Interviewer: The target is terminase: MRDDQVERIKLLSEEIADDMIDTACVAMDIGLKSKQERGDKAFLYGMIKNQAGVLATIQRVLDVKSGAIPPISATKATQEKYEQNLIKKAEANAAKLKQRMS

The starting nanobody, numbered sequentially along its chain: QVQLVESGGGVVQTGDSLMLSCTVSGHISLIYAVGWFRQTPRKQREFVAAIRWVSGRTIYGNSVKGRFTVSRDNAKNMVYLRMNSLKPEDTAVYFCAVQTYRNPGNIRSDNLDYWGQGTQVTVSS

A model of the two together, with the target as the first chain:
């Protein structure tokens, strides 16, 4: 993974975290009095779960790159494939984030 | 269902300032962002500015950056567009629109869930 890709993925993770925090604030303010409120709250928590999963994945890539945890694979080619799959996943979620915020 | 009402349009001179208001009502619990768009007589709809409903983070179209400011008062369920240093090119019908969490993506004219009726702004030279 190139140094410029590492910096881009760090910025992306910050955007996702900000959006997740905002979504959580909205969800926490919704009551449980009506079926609509319960549905809205559940919908937002589903989004938060997905965002948290992508952030965890991004953090694992960054930890492997920095040497904080070992690579999943012993070979450079396999490690590059793993990192590229994580980047693809993060880019997909960033597209969803950018679609919600222009 | 969300209802949007714009106000504050009018006729002004080049260099003047004007503030538009958008009153938001109805089912507001899933509002993600409120945006301002404008449409010229040539029927070209252009993104102007948007604000995230909860965080207050803003984004501006390149043609208005530095001149326009979008803001919100969530206690009153209102969004404002302060337009400074107005030019004849800013002449348009201005619309507010709501993006909800159910229609995610970069804000565009084709992914907004609710639209206001529009308010005319005319800038004389």
């Amino acid at each position: 993974m190139r140094d410029d890709q590492v910096e881009r993925i760090k910025l992306l993770s910050e955007e996702i975290a900000d959006d997740m925090i905002d979504t959580a604030c909205v969800a926490m303010d919704i009551g449980l009095k009506s079926k609509q409120e319960r549905g809205d709250k559940a919908f937002l928590y589903g989004m938060i779960k997905n965002q948290a999963g992508v952030l965890a994945t991004i953090q694992r890539v960054l930890d492997v790159k920095s040497g904080a945890i070992p690579p999943i694979s012993a070979t450079k080619a396999t490690q590059e494939k793993y990192e590229q799959n994580l980047i693809k996943k993060a880019e997909a979620n960033a597209a969803k984030l950018k679609q919600r915020m222009s | 269902q969300v209802q949007l009402v714009e106000s504050g349009g009018g006729v002004v001179q080049t260099g003047d300032s004007l503030m538009l208001s958008c009153t938001v009502s109805g089912h507001i619990s899933l509002i993600y962002a409120v945006g301002w768009f404008r449409q010229t007589p040539r029927k070209q709809r252009e993104f102007v500015a948007a604000i995230r409903w909860v965080s207050g983070r803003t984004i501006y179209g390149n043609s208005v950056k530095g001149r326009f400011t979008v803001s919100r008062d969530n206690a009153k369920n209102m969004v404002y567009l302060r337009m400074n240093s107005l030019k004849p090119e800013d002449t348009a019908v201005y619309f507010c629109a709501v993006q909800t969490y159910r229609n995610p993506g970069n804000i565009r004219s084709d992914n907004l869930d609710y639209w206001g009726q529009g308010t005319q702004v005319t800038v004389s030279s």

Designer: All structures and binding effects here are model predictions, so experiments might show something different.

Interviewer: The first design changes the binder's arginine 52 to tyrosine, tyrosine 101 to phenylalanine and arginine 102 to asparagine. What happens?

Designer: It is predicted to bind much worse. In the parent, CDR2's Arg52 forms salt bridges with the target's Asp19 and Asp22, while CDR3's Tyr101 and Arg102 lie against helical residues including Leu44 and Phe43. The variant has no reliable pose. Removing positive charge beside an acidic surface may contribute.

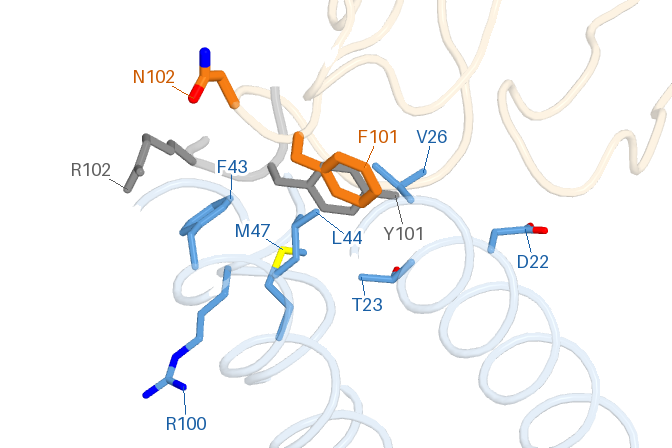
Tyrosine 101 to phenylalanine and arginine 102 to asparagine near target Val26, Phe43 and Leu44, with old side chains gray, new ones orange and target residues blue. Only one of the repeated predictions is pictured each time, with dashes for its possible hydrogen bonds; some don't hold up in repeat predictions, and the text doesn't count them.

Interviewer: What about tyrosine 32 to serine with serine 55 to tyrosine?

Designer: Predicted binding is sharply reduced. Tyr32, in CDR1, packs against and hydrogen-bonds to the target's Asp19 and Met101, whereas Ser55 in CDR2 only grazes its Asp22. The new complex is uncertain, but serine is probably too short to replace that ring.

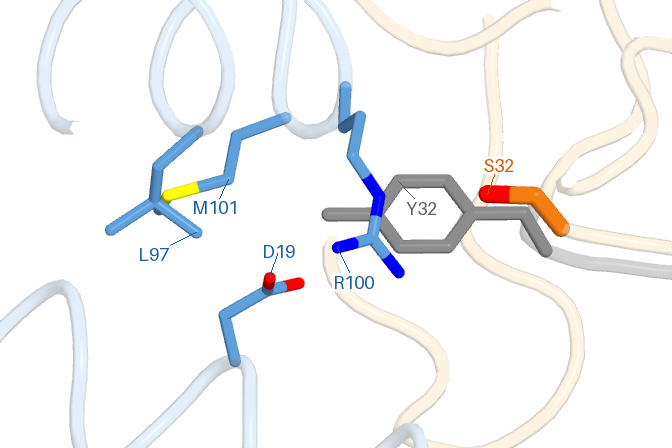
Tyrosine 32 to serine, beside target Asp19, Arg100 and Met101.

Interviewer: And arginine 52 to leucine, valine 54 to isoleucine and asparagine 106 to histidine?

Designer: The predicted effect is negative. Leucine cannot make Arg52's salt bridges, and the other replacements enlarge side chains resting on the target's Val26 and Ser102. Without a dependable pose, the cause stays open.

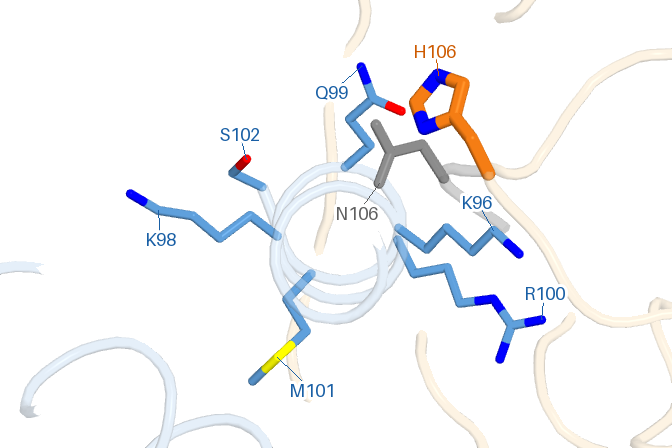
Asparagine 106 to histidine, near target Gln99, Arg100 and Ser102.

Interviewer: How does tyrosine 101 to phenylalanine fare with glycine 105 to valine?

Designer: The modelled interaction gets stronger, and this becomes the parent. Phe101 keeps the packing on the target's Thr23, Val26, Leu44 and Met47, a largely nonpolar patch that seems not to need a hydroxyl, and adds a backbone hydrogen bond to its Arg100. Val105 loses glycine's backbone bonds to the target's C-terminal tail, but the binder's Ile107 gains one and its Ile59 meets target Met101. Either replacement could be responsible.

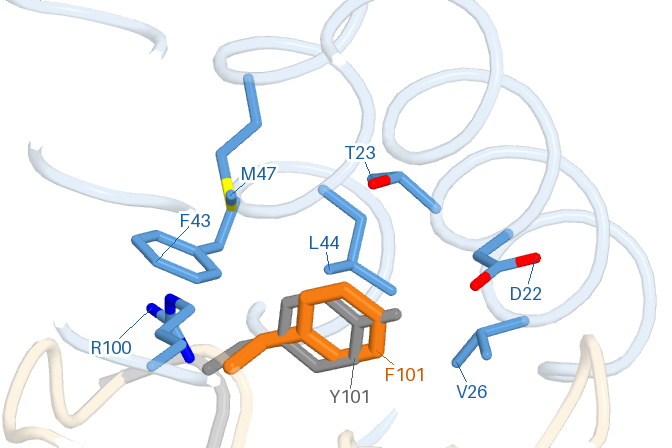
Tyrosine 101 to phenylalanine, among target Thr23, Val26, Leu44 and Met47.

Interviewer: Next come tyrosine 32 to methionine, alanine 50 to valine and arginine 102 to asparagine.

Designer: That is predicted to bind far worse. The parent's Tyr32 hydrogen-bonds to target Asp19, its Arg102 now pairs with target Asp40, and CDR2's Ala50 just brushes target Met101. No trustworthy pose emerges, though methionine and asparagine are unlikely to reproduce those polar contacts.

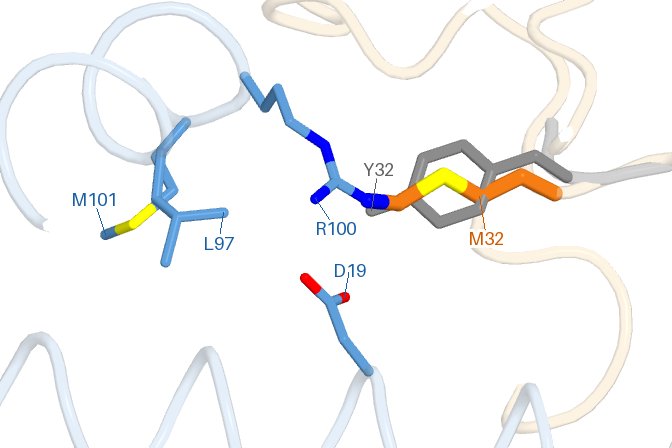
Tyrosine 32 to methionine, near target Asp19, Arg100 and Met101.

Interviewer: What follows from arginine 52 to serine, serine 55 to arginine and valine 105 to asparagine?

Designer: Predicted binding is improved, so all three carry forward. Ser52 gives up the salt bridges to the target's Asp19 and Asp22 but still touches its Met101. Arg55 takes over those bridges and also packs on target Asp18, while Asn105 makes little contact. I infer that this acidic helix favors a nearby positive charge, which need not come from position 52.

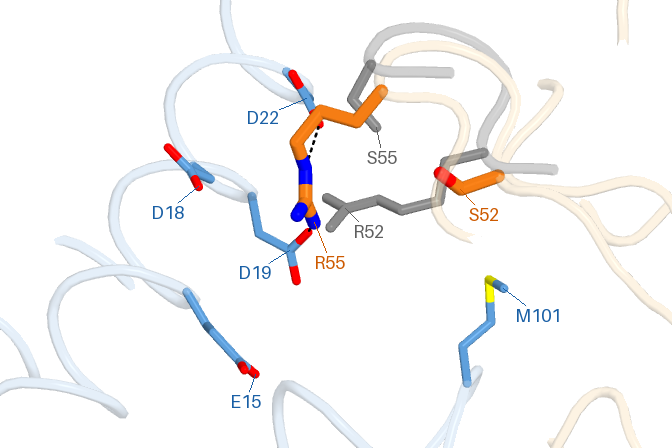
Arginine 52 to serine and serine 55 to arginine, beside target Asp18, Asp19 and Asp22.

Interviewer: Then serine 29 to leucine, serine 52 to glutamate and phenylalanine 101 to isoleucine?

Designer: The modelled interaction gets much weaker. The parent's Ser29, in CDR1, rests on target Ile30, Ser52 on target Met101, and Phe101 on the nonpolar patch. The variant cannot be placed with confidence. Glutamate might be repelled by the target's nearby aspartates, but its effect isn't isolated.

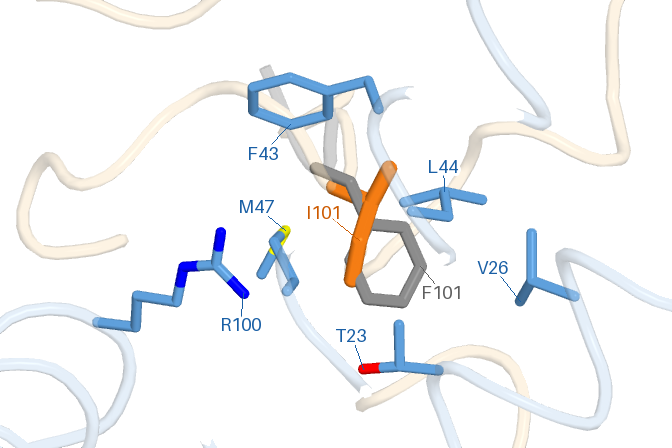
Phenylalanine 101 to isoleucine, near target Val26, Leu44 and Met47.

Interviewer: How about tyrosine 32 to asparagine with arginine 57 to phenylalanine?

Designer: The predicted effect is strongly negative. Both original residues pack on the target's Met101, and Arg57, in CDR2, also hydrogen-bonds to its backbone. The pose becomes unclear. Asparagine offers less packing surface, and phenylalanine's side chain cannot donate that bond.

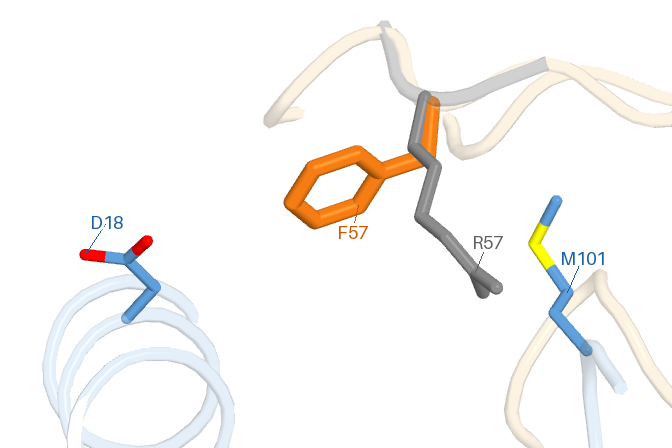
Arginine 57 to phenylalanine, overlaid on the parent's pose near target Asp18 and Met101.

Interviewer: Suppose we change phenylalanine 101 to leucine and proline 104 to isoleucine.

Designer: Predicted binding falls steeply. In the parent, Phe101 covers the nonpolar patch and Pro104's backbone bonds to target Gln99. No convincing arrangement is found. Losing proline's rigidity could unsettle CDR3, although the leucine may matter too.

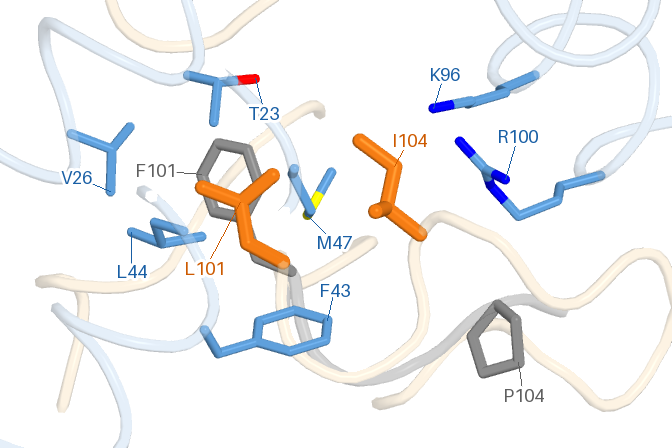
Phenylalanine 101 to leucine and proline 104 to isoleucine, with target Leu44, Met47 and Arg100.

Interviewer: And phenylalanine 101 to alanine with asparagine 106 to serine?

Designer: This is predicted to bind better and becomes the parent. Ala101 lets go of the target's Thr23 and Met47 but keeps Val26, Leu44 and the backbone bond to Arg100. Ser106 loses asparagine's hydrogen bonds to the tail. Elsewhere, the binder's Tyr32 gains packing on target Asp22, Val54 on Cys25, and Arg55 bonds to the backbone of Asp18. Smaller side chains may let the loops settle differently, since the local losses alone don't explain the gain.

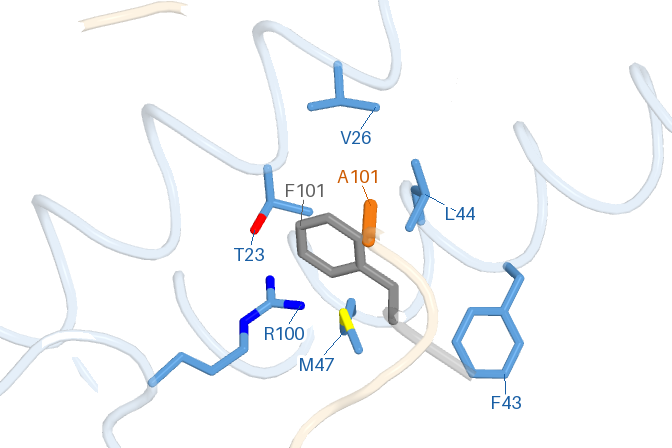
Phenylalanine 101 to alanine, among target Thr23, Val26, Leu44 and Met47.

Interviewer: What do glutamine 99 to isoleucine and arginine 102 to valine do in CDR3?

Designer: They make the modelled interaction far weaker. Val102 loses arginine's salt bridge to target Asp40 and only skims Phe43, while Ile99 lacks even glutamine's faint contact with target Arg100. The pose shifts, and the binder's Asn105 loses its hydrogen bond to target Lys98. Arginine's charge and reach probably help anchor this loop.

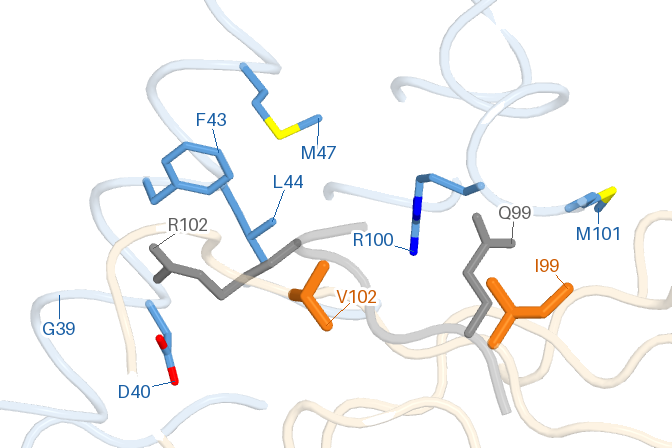
Arginine 102 to valine and glutamine 99 to isoleucine, near target Asp40, Phe43 and Arg100.

Interviewer: Now leucine 30 to phenylalanine, valine 54 to tyrosine and arginine 55 to leucine?

Designer: Predicted binding is greatly reduced. The parent's Leu30, in CDR1, lies against target Asp40 and Val54 against Cys25, while Arg55 now pairs with target Asp18 and Asp22. The variant's placement is unresolved. Leucine cannot keep those salt bridges, and the new rings may crowd the interface.

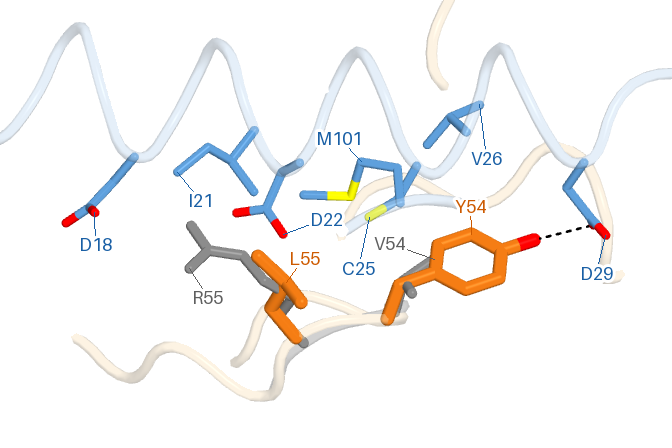
Arginine 55 to leucine and valine 54 to tyrosine, beside target Asp18, Asp22 and Cys25.

Interviewer: What of alanine 50 to aspartate, proline 104 to tyrosine and serine 106 to arginine?

Designer: The design is predicted to bind much worse. All three original residues touch the target's tail only lightly, and the variant has no credible pose, so contacts explain little. Added bulk or charge might disturb the binder's loops.

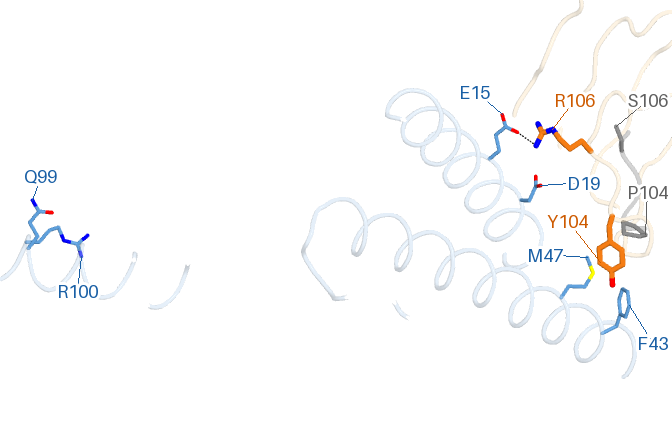
Proline 104 to tyrosine and serine 106 to arginine, with target Phe43, Gln99 and Arg100.

Interviewer: And isoleucine 51 to valine, isoleucine 59 to leucine and alanine 101 to methionine?

Designer: The predicted effect is heavily negative. Yet Val51 still grazes target Met101, Leu59 keeps its packing there and adds Ser102, and the binder's new Met101 retains alanine's contacts. The contacts don't account for this drop.

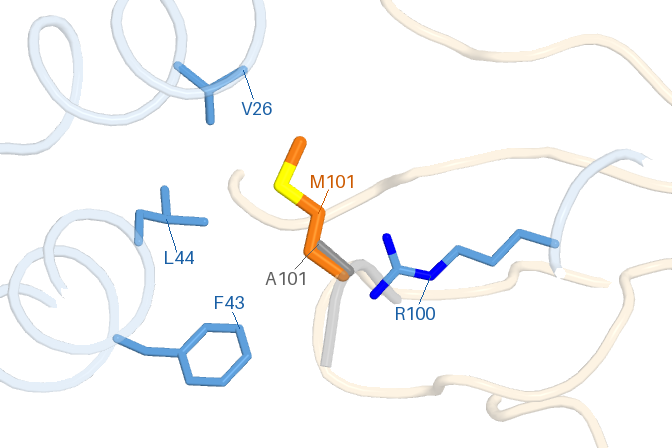
Alanine 101 to methionine near target Val26, Phe43 and Leu44, with the parent overlaid on the new pose.

Interviewer: How do leucine 30 to alanine and isoleucine 59 to threonine fare?

Designer: The modelled interaction weakens greatly. Ala30 hardly reaches target Asp40, where leucine packs, and Thr59 loses isoleucine's hold on target Met101. The binder's Arg55 and Ala101 also lose packing, although Val54 and Arg102 gain contacts. The larger nonpolar side chains probably support the edges of the interface.

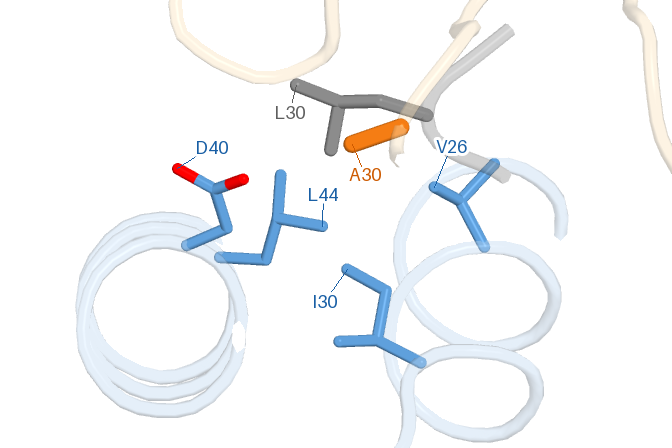
Leucine 30 to alanine, near target Val26, Ile30, Asp40 and Leu44.

Interviewer: What about serine 29 to alanine with threonine 100 to serine?

Designer: Predicted binding is essentially unchanged, and the parent stays. Before and after, position 29 only brushes the target's Val26 and Ile30, and position 100 in CDR3 its Arg100. These modest replacements seem to have little to disturb.

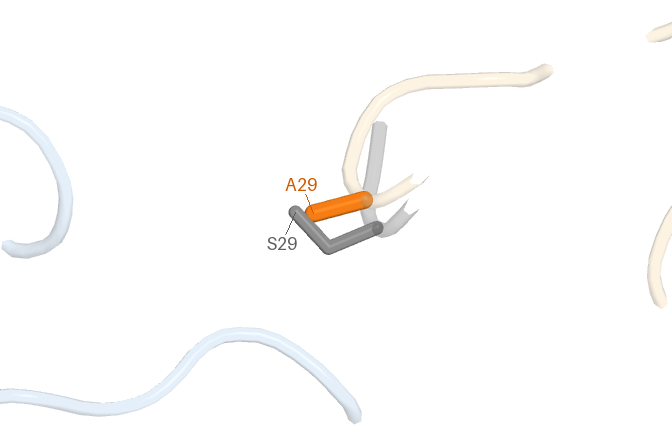
Serine 29 to alanine, with no target residue close enough to be drawn.

Interviewer: Then serine 52 to arginine, alanine 101 to tyrosine and serine 106 to asparagine?

Designer: Restoring these starting residues is predicted to bind far worse. Arg52 regains its salt bridges, Tyr101 reaches target Met47, and Asn106 bonds to target Gln99. However, the binder's Tyr32, Val54 and Arg55 lose the contacts that appeared when alanine and serine came in. The larger residues may force a less favorable seating despite their local gains.

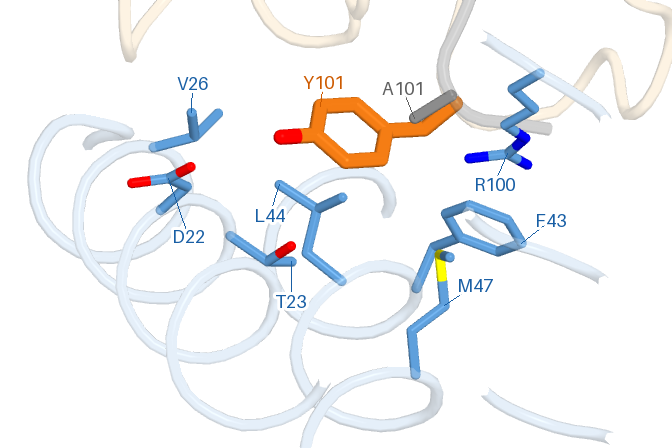
Alanine 101 to tyrosine near target Val26, Leu44 and Met47, with the parent overlaid on the new pose.

Interviewer: And asparagine 105 to glutamine with isoleucine 107 to glutamine?

Designer: Predicted binding is severely reduced. The parent's Asn105 hydrogen-bonds to target Lys98, and Ile107 pairs backbone to backbone with target Arg100. Glutamine could in principle do both, so with no reliable pose I can only suspect a change in CDR3's shape.

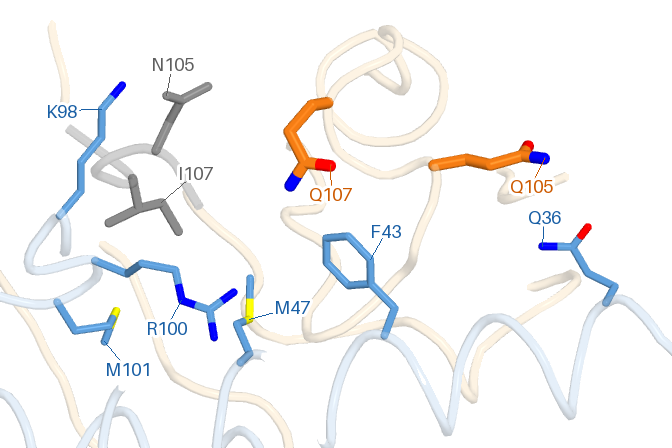
Asparagine 105 to glutamine and isoleucine 107 to glutamine, overlaid on the parent's pose near target Lys98 and Arg100.

Interviewer: What happens with arginine 55 to serine, alanine 101 to tyrosine and isoleucine 107 to proline?

Designer: The modelled interaction gets much weaker. Ser55 loses the salt bridges to target Asp18 and Asp22. Tyr101 gains the target's Thr23 and Met47 but loses Val26 and the bond to Arg100. Pro107 touches target Ser102 but, lacking an amide hydrogen, cannot donate a backbone bond, and the pairing with Arg100 disappears. Any of these losses could contribute.

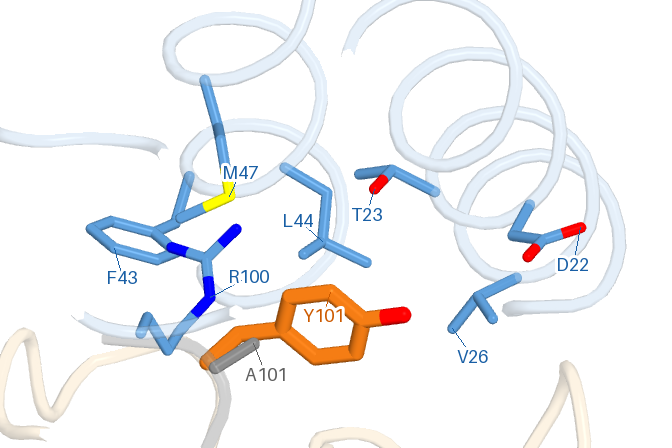
Alanine 101 to tyrosine near target Thr23, Leu44 and Met47, with the parent overlaid on the new pose.

Interviewer: Which design is best overall?

Designer: The one carrying arginine 52 to serine, serine 55 to arginine, tyrosine 101 to alanine, glycine 105 to asparagine and asparagine 106 to serine. It is predicted to bind far better than the start, with moderate confidence in its interface.

Its sequence is: QVQLVESGGGVVQTGDSLMLSCTVSGHISLIYAVGWFRQTPRKQREFVAAISWVRGRTIYGNSVKGRFTVSRDNAKNMVYLRMNSLKPEDTAVYFCAVQTARNPNSIRSDNLDYWGQGTQVTVSS

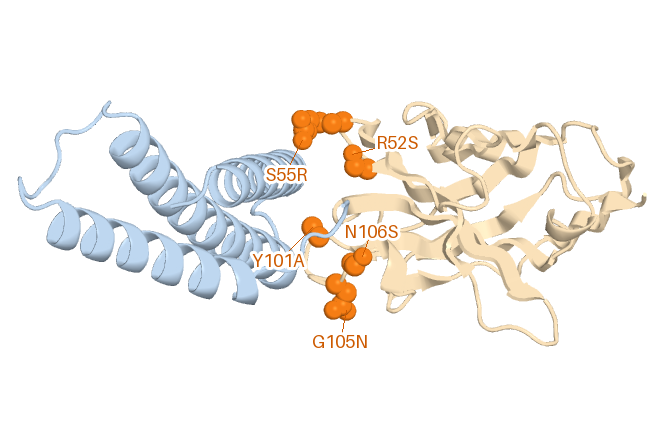
The final complex, with the target pale blue, the binder pale orange and side chains that differ from the start as orange spheres.

Interviewer: So what does this target want from a binder?

Designer: The predictions favor positive charge against its acidic helices: binder Arg55 facing Asp18 and Asp22, Arg57 facing Asp22, and Arg102 facing Asp40 while lying on Phe43. They favor a small Ser52 with Tyr32, Arg57 and Ile59 around the target's Met101, and nonpolar Leu30 and Val54 against its Asp40 and Cys25.

In CDR3, the favored combination is small residues at 101 and 106, Asn105 bonding to target Lys98, and backbone bonds from positions 101, 103 and 107 to target Arg100.

They weigh against removing those arginines or Tyr32, shrinking Leu30 and Ile59 together, adding acidic residues in CDR2, and replacing Pro104 or Ile107. Because replacements always come in groups, each preference is an inference, and extra contacts alone don't guarantee better predicted binding.